# Fitting a helical minibinder to a flagellar FliJ family protein

The starting design is a 63-residue minibinder, two helices joined by a loop, set against a helical stretch of a flagellar FliJ family protein from Kordiimonas.

Target sequence: MASRLDNIIRLRQWELDEERRNLAILQGKQDALYHEIHILEEEVIEQKKASSLEVFSLTVGAYMAGVRKKQDLISHQIDELEQEISKQQDKVAESFRELKTYEIAREQEQKRIQQAEAREEQQTYDEQALRGYARGGDPFDSGF

Starting binder: MSRKEEAEALLEIAEELLEEAEEEGDEEDPEENRRFKRFLRRFREAVREVLREEEEAERRAAQ

This is the structural model for those sequences.
Amino acid sequence: MASRLDNIIRLRQWELDEERRNLAILQGKQDALYHEIHILEEEVIEQKKASSLEVFSLTVGAYMAGVRKKQDLISHQIDELEQEISKQQDKVAESFRELKTYEIAREQEQKRIQQAEAREEQQTYDEQALRGYARGGDPFDSGF
Amino acid sequence: MSRKEEAEALLEIAEELLEEAEEEGDEEDPEENRRFKRFLRRFREAVREVLREEEEAERRAAQ
């Protein structure tokens, strides 16, 4: 029983580690998309500086529209990825709960084994003490 | 121990546990045994997928 629980816990631990790895991969992808949006924001700032004081030109307007379209596309990708991350977070939480269920079961089983061993040790000690008392008394059979 | 080597070891453990669960049948708790076997089969498939991914990555690195 303890060996079987140990093996199950080992499988559940591996499963949890794999789900955590998958989550980290998704989070890394999302971080890269946020970084791309930041780069686009910096490009807009630099283009406005380079244009100096031109209020509004067709070239600048077309450029800004292209940047906004690209930012919108990336934002949609981030939203889709957030849904995947949320699902993966649920998988991690479920795997963690399953692992804890088996770990608690193992702790309870070990506790029962320790209690049974303690009762056996006490019983053995009591039997040795009783044998000592019986030897100290007069033998009932020694009466002729 | 590499990720691949650990997955291979865990696959062997899962196979042994599944064989034991199938031999025991439904003597003690039939519903728990069915859930346990379903978990083992799902785990086995997940580990096999990891092994396939590791082999594919090794092939690409060798090119």

All structures and binding effects described here are computed, and none has been measured.

The middle of the interface is hydrophobic. Binder L10, I13, F39 and F43 gather around target L11, while binder E6, L10, F43, V47 and V50 lie against target W14. Toward one end, binder F36 rests on target R4 and I8. Salt bridges run from binder R3, E24 and R42 to target E18, R4 and E15, respectively, although R3 and R42 also sit near like charges, target R21 and R12.

Each variant is built on and compared with the incumbent, the best design so far.

## 1. E24N and F39L

Following E24N and F39L, predicted affinity falls far below that of the starting design. Binder E24 had paired with target R4, and F39 had covered target L11 and R12. The variant cannot be placed reliably, so the lost charge, the smaller side chain or both could be responsible.

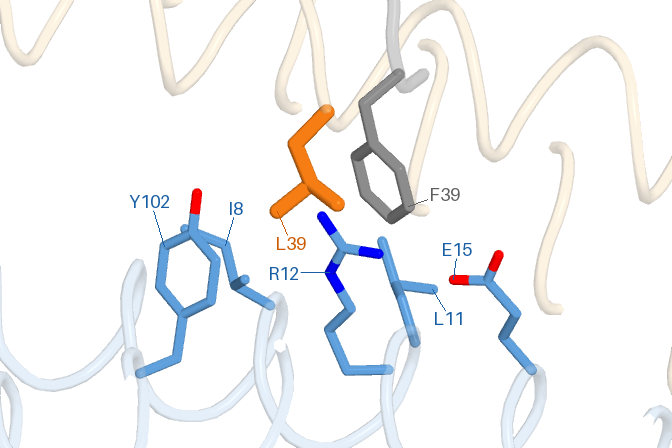
Binder F39L, with the old side chain in gray, the new one in orange, and target I8, L11, R12, E15 and Y102 in blue. These views use one predicted model apiece and draw its polar contacts as dashes; the text follows the consensus of the predictions, so the two can differ.

## 2. L40I

It would seem that L40I leaves predicted affinity about where it was. Either side chain only grazes target L11, which probably makes its branching unimportant. The starting design remains the incumbent.

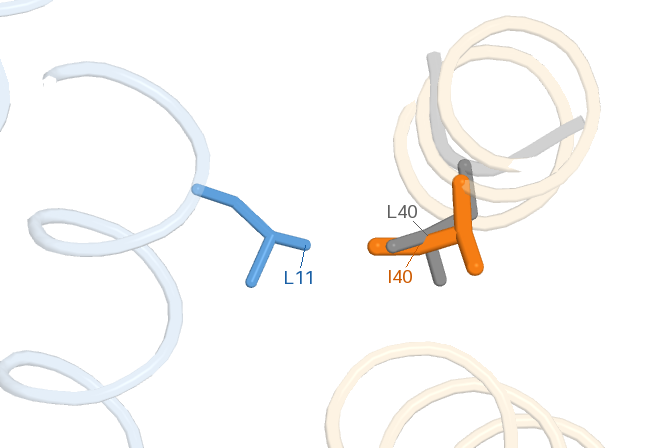
Binder L40I beside target L11.

## 3. R42E and V50I

In the R42E and V50I variant, the binder's modelled hold is far weaker. Binder R42 had bridged to target E15, and V50 had leaned on target W14. A glutamate facing E15 could turn attraction into repulsion, but with two mutations and no trustworthy bound structure, that remains a guess.

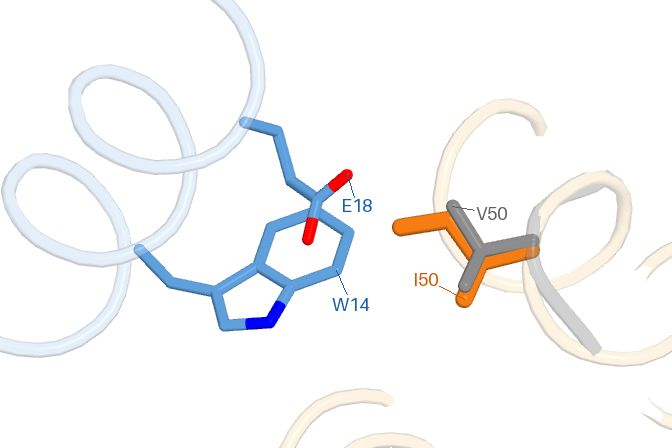
Binder V50I near target W14 and E18, with the variant laid onto the earlier design's pose.

## 4. L10I

With L10I, computed binding comes out stronger than for the incumbent. Isoleucine meets target R10, L11 and W14, just as leucine did. Elsewhere, binder E6 eases away from target W14, binder F39 leaves target L11, and binder R42 is no longer so near the positive charge of target R12.

Isoleucine branches closer to the backbone and may fit this spot better, though the contacts do not settle the reason. L10I is carried forward.

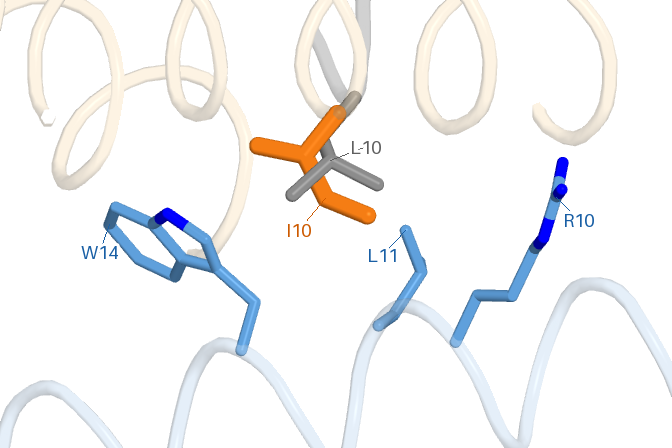
Binder L10I with target R10, L11 and W14.

## 5. R3M

Owing to R3M, the complex is predicted to weaken sharply. Binder R3 had formed a salt bridge with target E18 and lain along target R21; methionine merely brushes R21. Binder F36 also loses touch with target R4. The arginine's pairing and packing apparently outweigh the cost of a neighbouring like charge, and R3 stays.

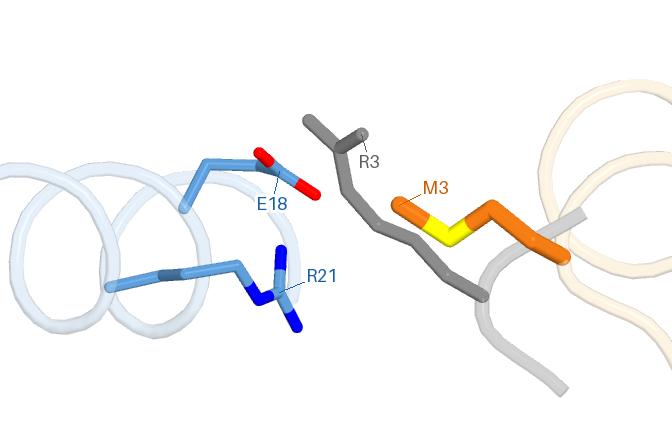
Binder R3M with target E18 and R21.

## 6. A46L

Incorporating A46L is not expected to alter affinity appreciably. Alanine had no consistent partner, whereas leucine reaches target W14, and meanwhile binder F36 loses its contact with target R4. The changes may offset each other, or W14 may already be covered well enough. The mutation is not retained.

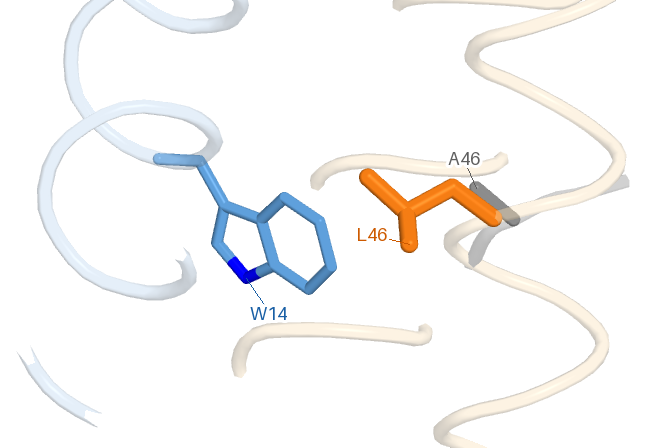
Binder A46L beside target W14.

## 7. F39M

Predicted affinity is roughly maintained following F39M. The phenylalanine had rested on target R12, while methionine only skims target R12 and Y102, and binder F43 gains contact with target E15. An aromatic ring seems dispensable here, but with nothing gained the incumbent keeps F39.

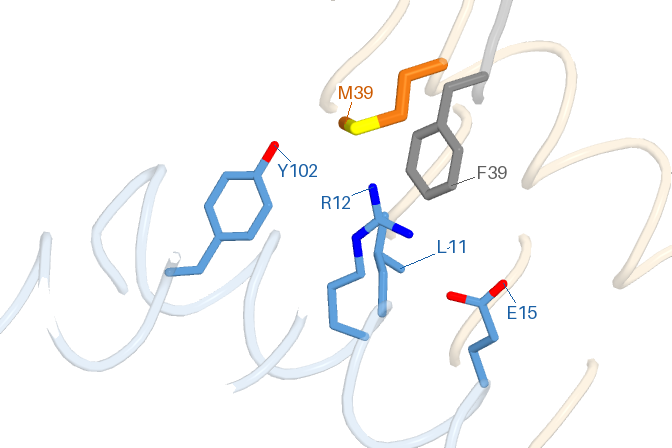
Binder F39M with target L11, R12, E15 and Y102.

## 8. I10Y and A14L

Together, I10Y and A14L appear to leave computed affinity far lower. Binder I10 had nestled among target R10, L11 and W14, with binder A14 also against L11. No dependable pose emerges for the variant. Crowding at the centre of the interface is plausible, since both side chains grow, but neither can be singled out.

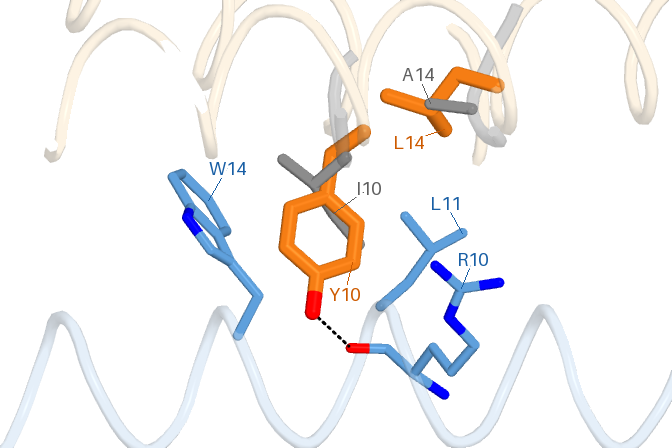
Binder I10Y and A14L with target R10, L11 and W14.

## 9. E6R and E45R

In the variant carrying E6R and E45R, the binder's predicted hold is stronger. Binder E6 had only glancing contact with target W14, whereas R6 forms a salt bridge with target D17. Binder F43 also settles against target E15. Position 45 has no lasting contact before or after.

The new bridge is the likelier explanation, as a long, positive side chain suits an exposed aspartate, but an indirect contribution from E45R cannot be excluded. Both mutations join L10I in the incumbent.

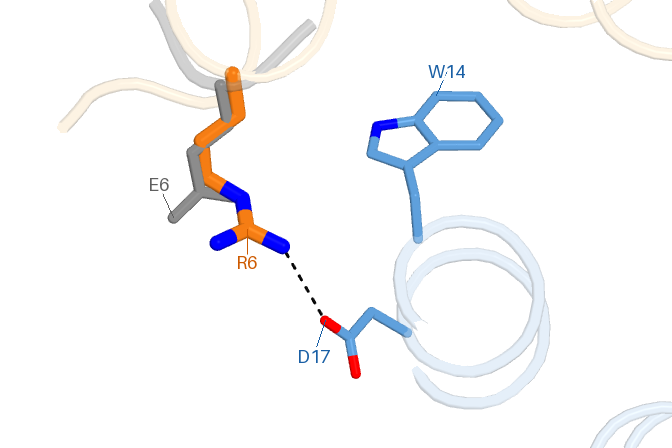
Binder E6R with target W14 and D17.

## 10. F36L and V47A

With F36L and V47A, modelled binding comes out weaker. Binder F36 had sat against target I8, while leucine only brushes target R4 and I8. Alanine at 47 still meets target W14.

Binder F39 and A46 pick up target I8 and W14, respectively, but binder I10 loses target R10, and binder L17 loses target I8 and L11. Shrinking both side chains may shift the first helix out of its fit, and the pair is dropped.

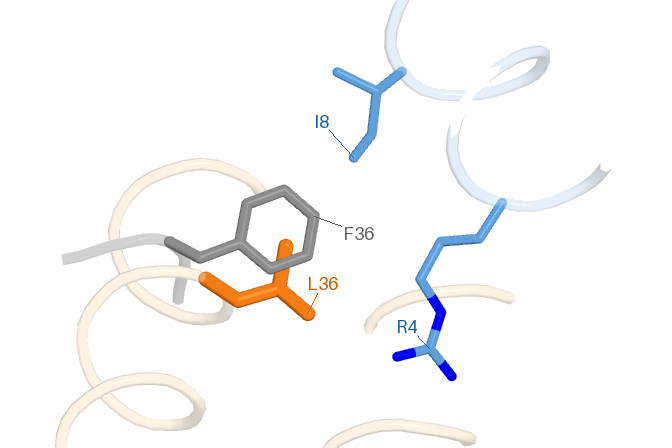
Binder F36L with target R4 and I8.

## 11. I10L

Owing to the reversion I10L, the modelled complex weakens. Position 10 keeps target R10, L11 and W14 as partners. Binder R6 gains target W14 and binder F39 gains target L11, while binder L17 loses target I8. Isoleucine has now been preferred in two backgrounds, which suggests that shape matters even when the partners are identical. I10 stays.

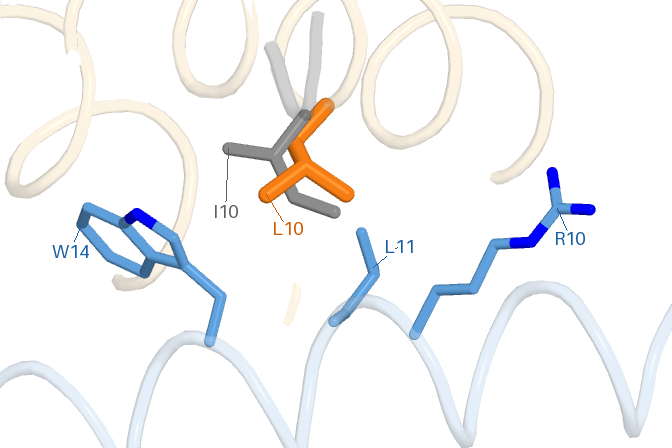
Binder I10L with target R10, L11 and W14.

## 12. E56A

Incorporating E56A is predicted to make little difference to affinity. This position lies toward the end of the binder's second helix, and neither residue engages the target consistently, which probably explains the indifference. The incumbent stands.

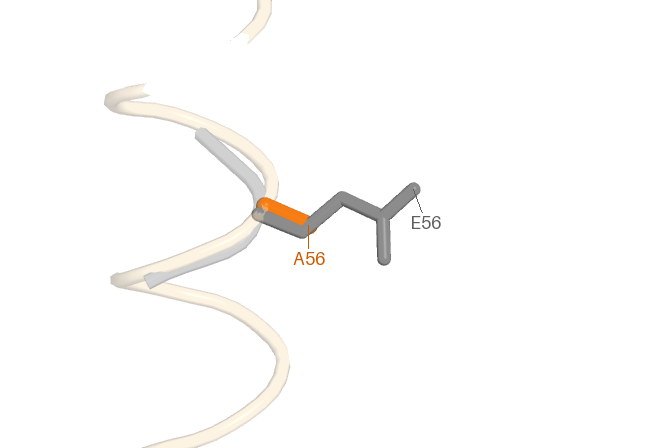
Binder E56A, with no target residue close enough to be drawn.

## 13. I13K and R42L

Following I13K and R42L, computed affinity drops steeply. Binder I13 had lain against target N7 and L11, and R42 had paired with target E15; how the variant sits is uncertain. Putting a charge beside L11 and removing a salt bridge could each be costly. Both variants that replace R42 fare badly, though each carries a second mutation.

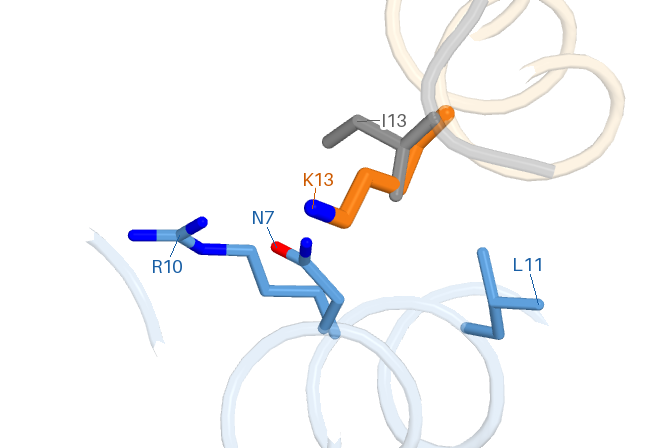
Binder I13K near target N7, R10 and L11, with the variant laid onto the earlier design's pose.

## 14. V50L

It would seem that V50L leaves predicted affinity lower. Valine and leucine both rest on target W14, so the contacts offer no explanation. The more compact valine may simply fit the ring better, and it is kept.

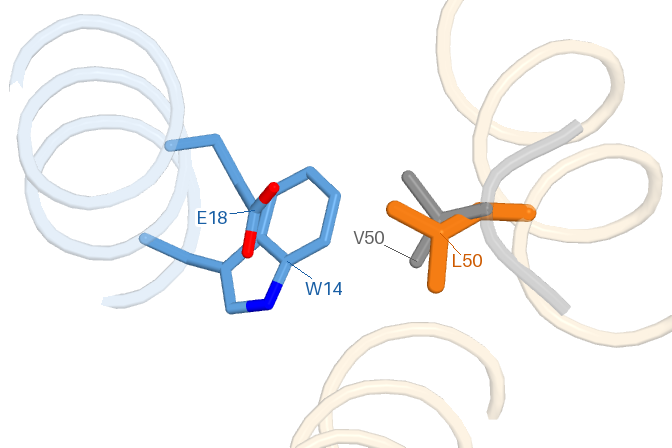
Binder V50L with target W14 and E18.

## 15. R6D and F43W

In the R6D and F43W variant, the binder's computed hold is much weaker. Aspartate at 6 gives up the bridge to target D17 and finds no regular partner. Binder F43 had touched target L11, W14 and E15; tryptophan trades W14 for target R12 and adds a hydrogen bond to E15. Binder I13 also gains target R10.

These gains apparently cannot make up for the charge reversal, the rearranged core or both, and neither mutation is kept.

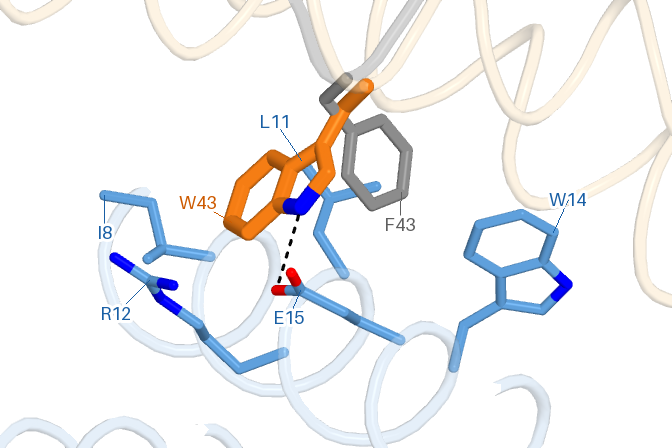
Binder F43W with target I8, L11, R12, W14 and E15.

## 16. F36L

With F36L alone, predicted binding comes out about equal to the incumbent's. Leucine preserves the contact with target I8, and binder F39 gains target L11. The loss in variant 10 therefore probably comes from V47A, alone or in combination with F36L. The incumbent retains F36.

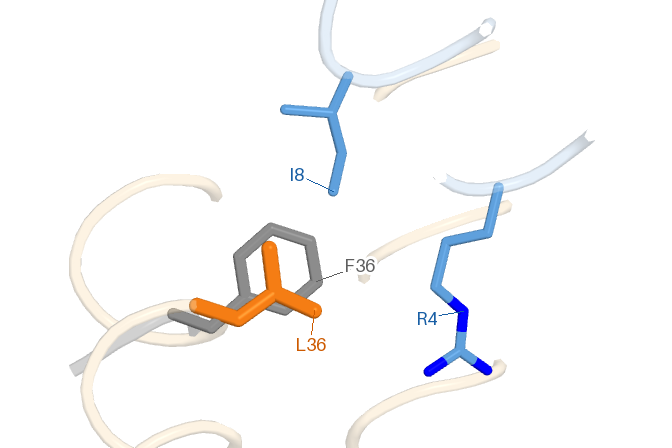
Binder F36L beside target R4 and I8.

## 17. L17M and V47I

After L17M and V47I, the modelled complex stays about as stable as before. Binder position 17 shifts from target N7, I8 and L11 to target R4, N7 and I8, while position 47 remains on target W14. Binder I10 and I13 lose target L11, but binder R6 and A46 gain W14, and binder F43 gains target R12. The packing seems redistributed without net benefit, so the incumbent stands.

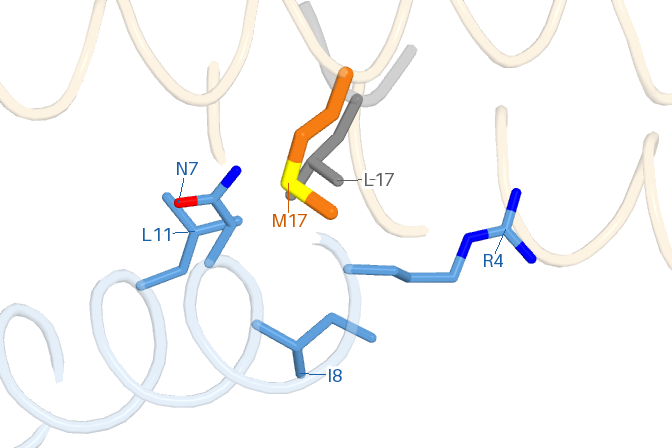
Binder L17M with target R4, N7, I8 and L11.

## 18. E28A

Incorporating E28A is expected to leave affinity essentially unaltered. The position is in the binder's loop and has no persistent target contact as either residue, so its charge probably contributes little. The mutation is not carried forward.

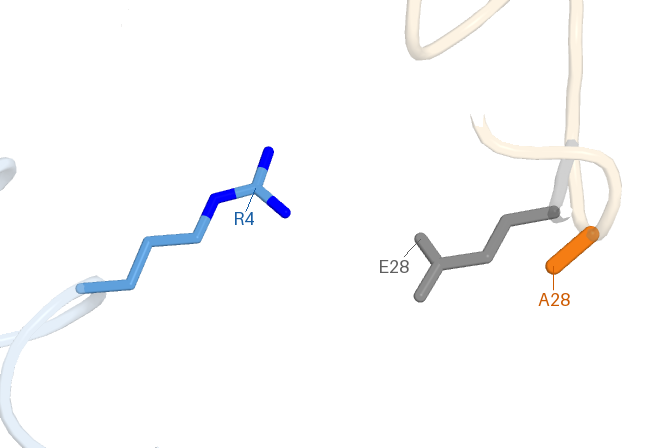
Binder E28A with target R4.

## The best design

The best design overall is variant 9, which carries E6R, L10I and E45R. It is predicted to bind better than the starting design, and its interface is modelled with confidence.

Final binder: MSRKERAEAILEIAEELLEEAEEEGDEEDPEENRRFKRFLRRFRRAVREVLREEEEAERRAAQ

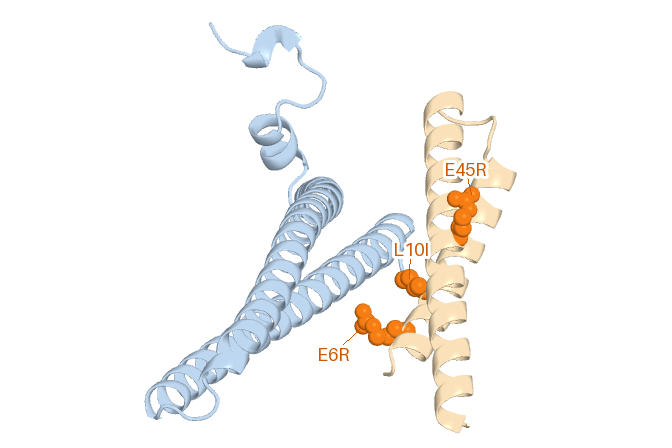
The whole final complex, with the target in pale blue, the binder in pale orange, and the side chains that differ from the start as orange spheres.

## What this target wants from a binder

The predictions favor a closely fitted hydrophobic face over target I8, L11 and W14, supplied by binder I10, I13, L17, F36, F43, V47 and V50. Isoleucine is preferred to leucine at 10, and valine to leucine at 50. There is more latitude at 36, which accepts leucine, and at nearby 39, which accepts methionine. Methionine at 17 with isoleucine at 47 is also tolerated.

Around that face, they favor complementary charges: binder arginines at 3, 6 and 42 for target E18, D17 and E15, and binder E24 for target R4. The case is clearest for R3, since the others were changed only alongside a second mutation.

The models argue against removing R3 and, less directly, against shrinking position 47 to alanine. Paired mutations also caution against enlarging binder positions 10 and 14, putting a charge at 13 or tryptophan at 43, and breaking the salt bridges. Trimming the outlying binder glutamates at 28 or 56 offers no predicted gain.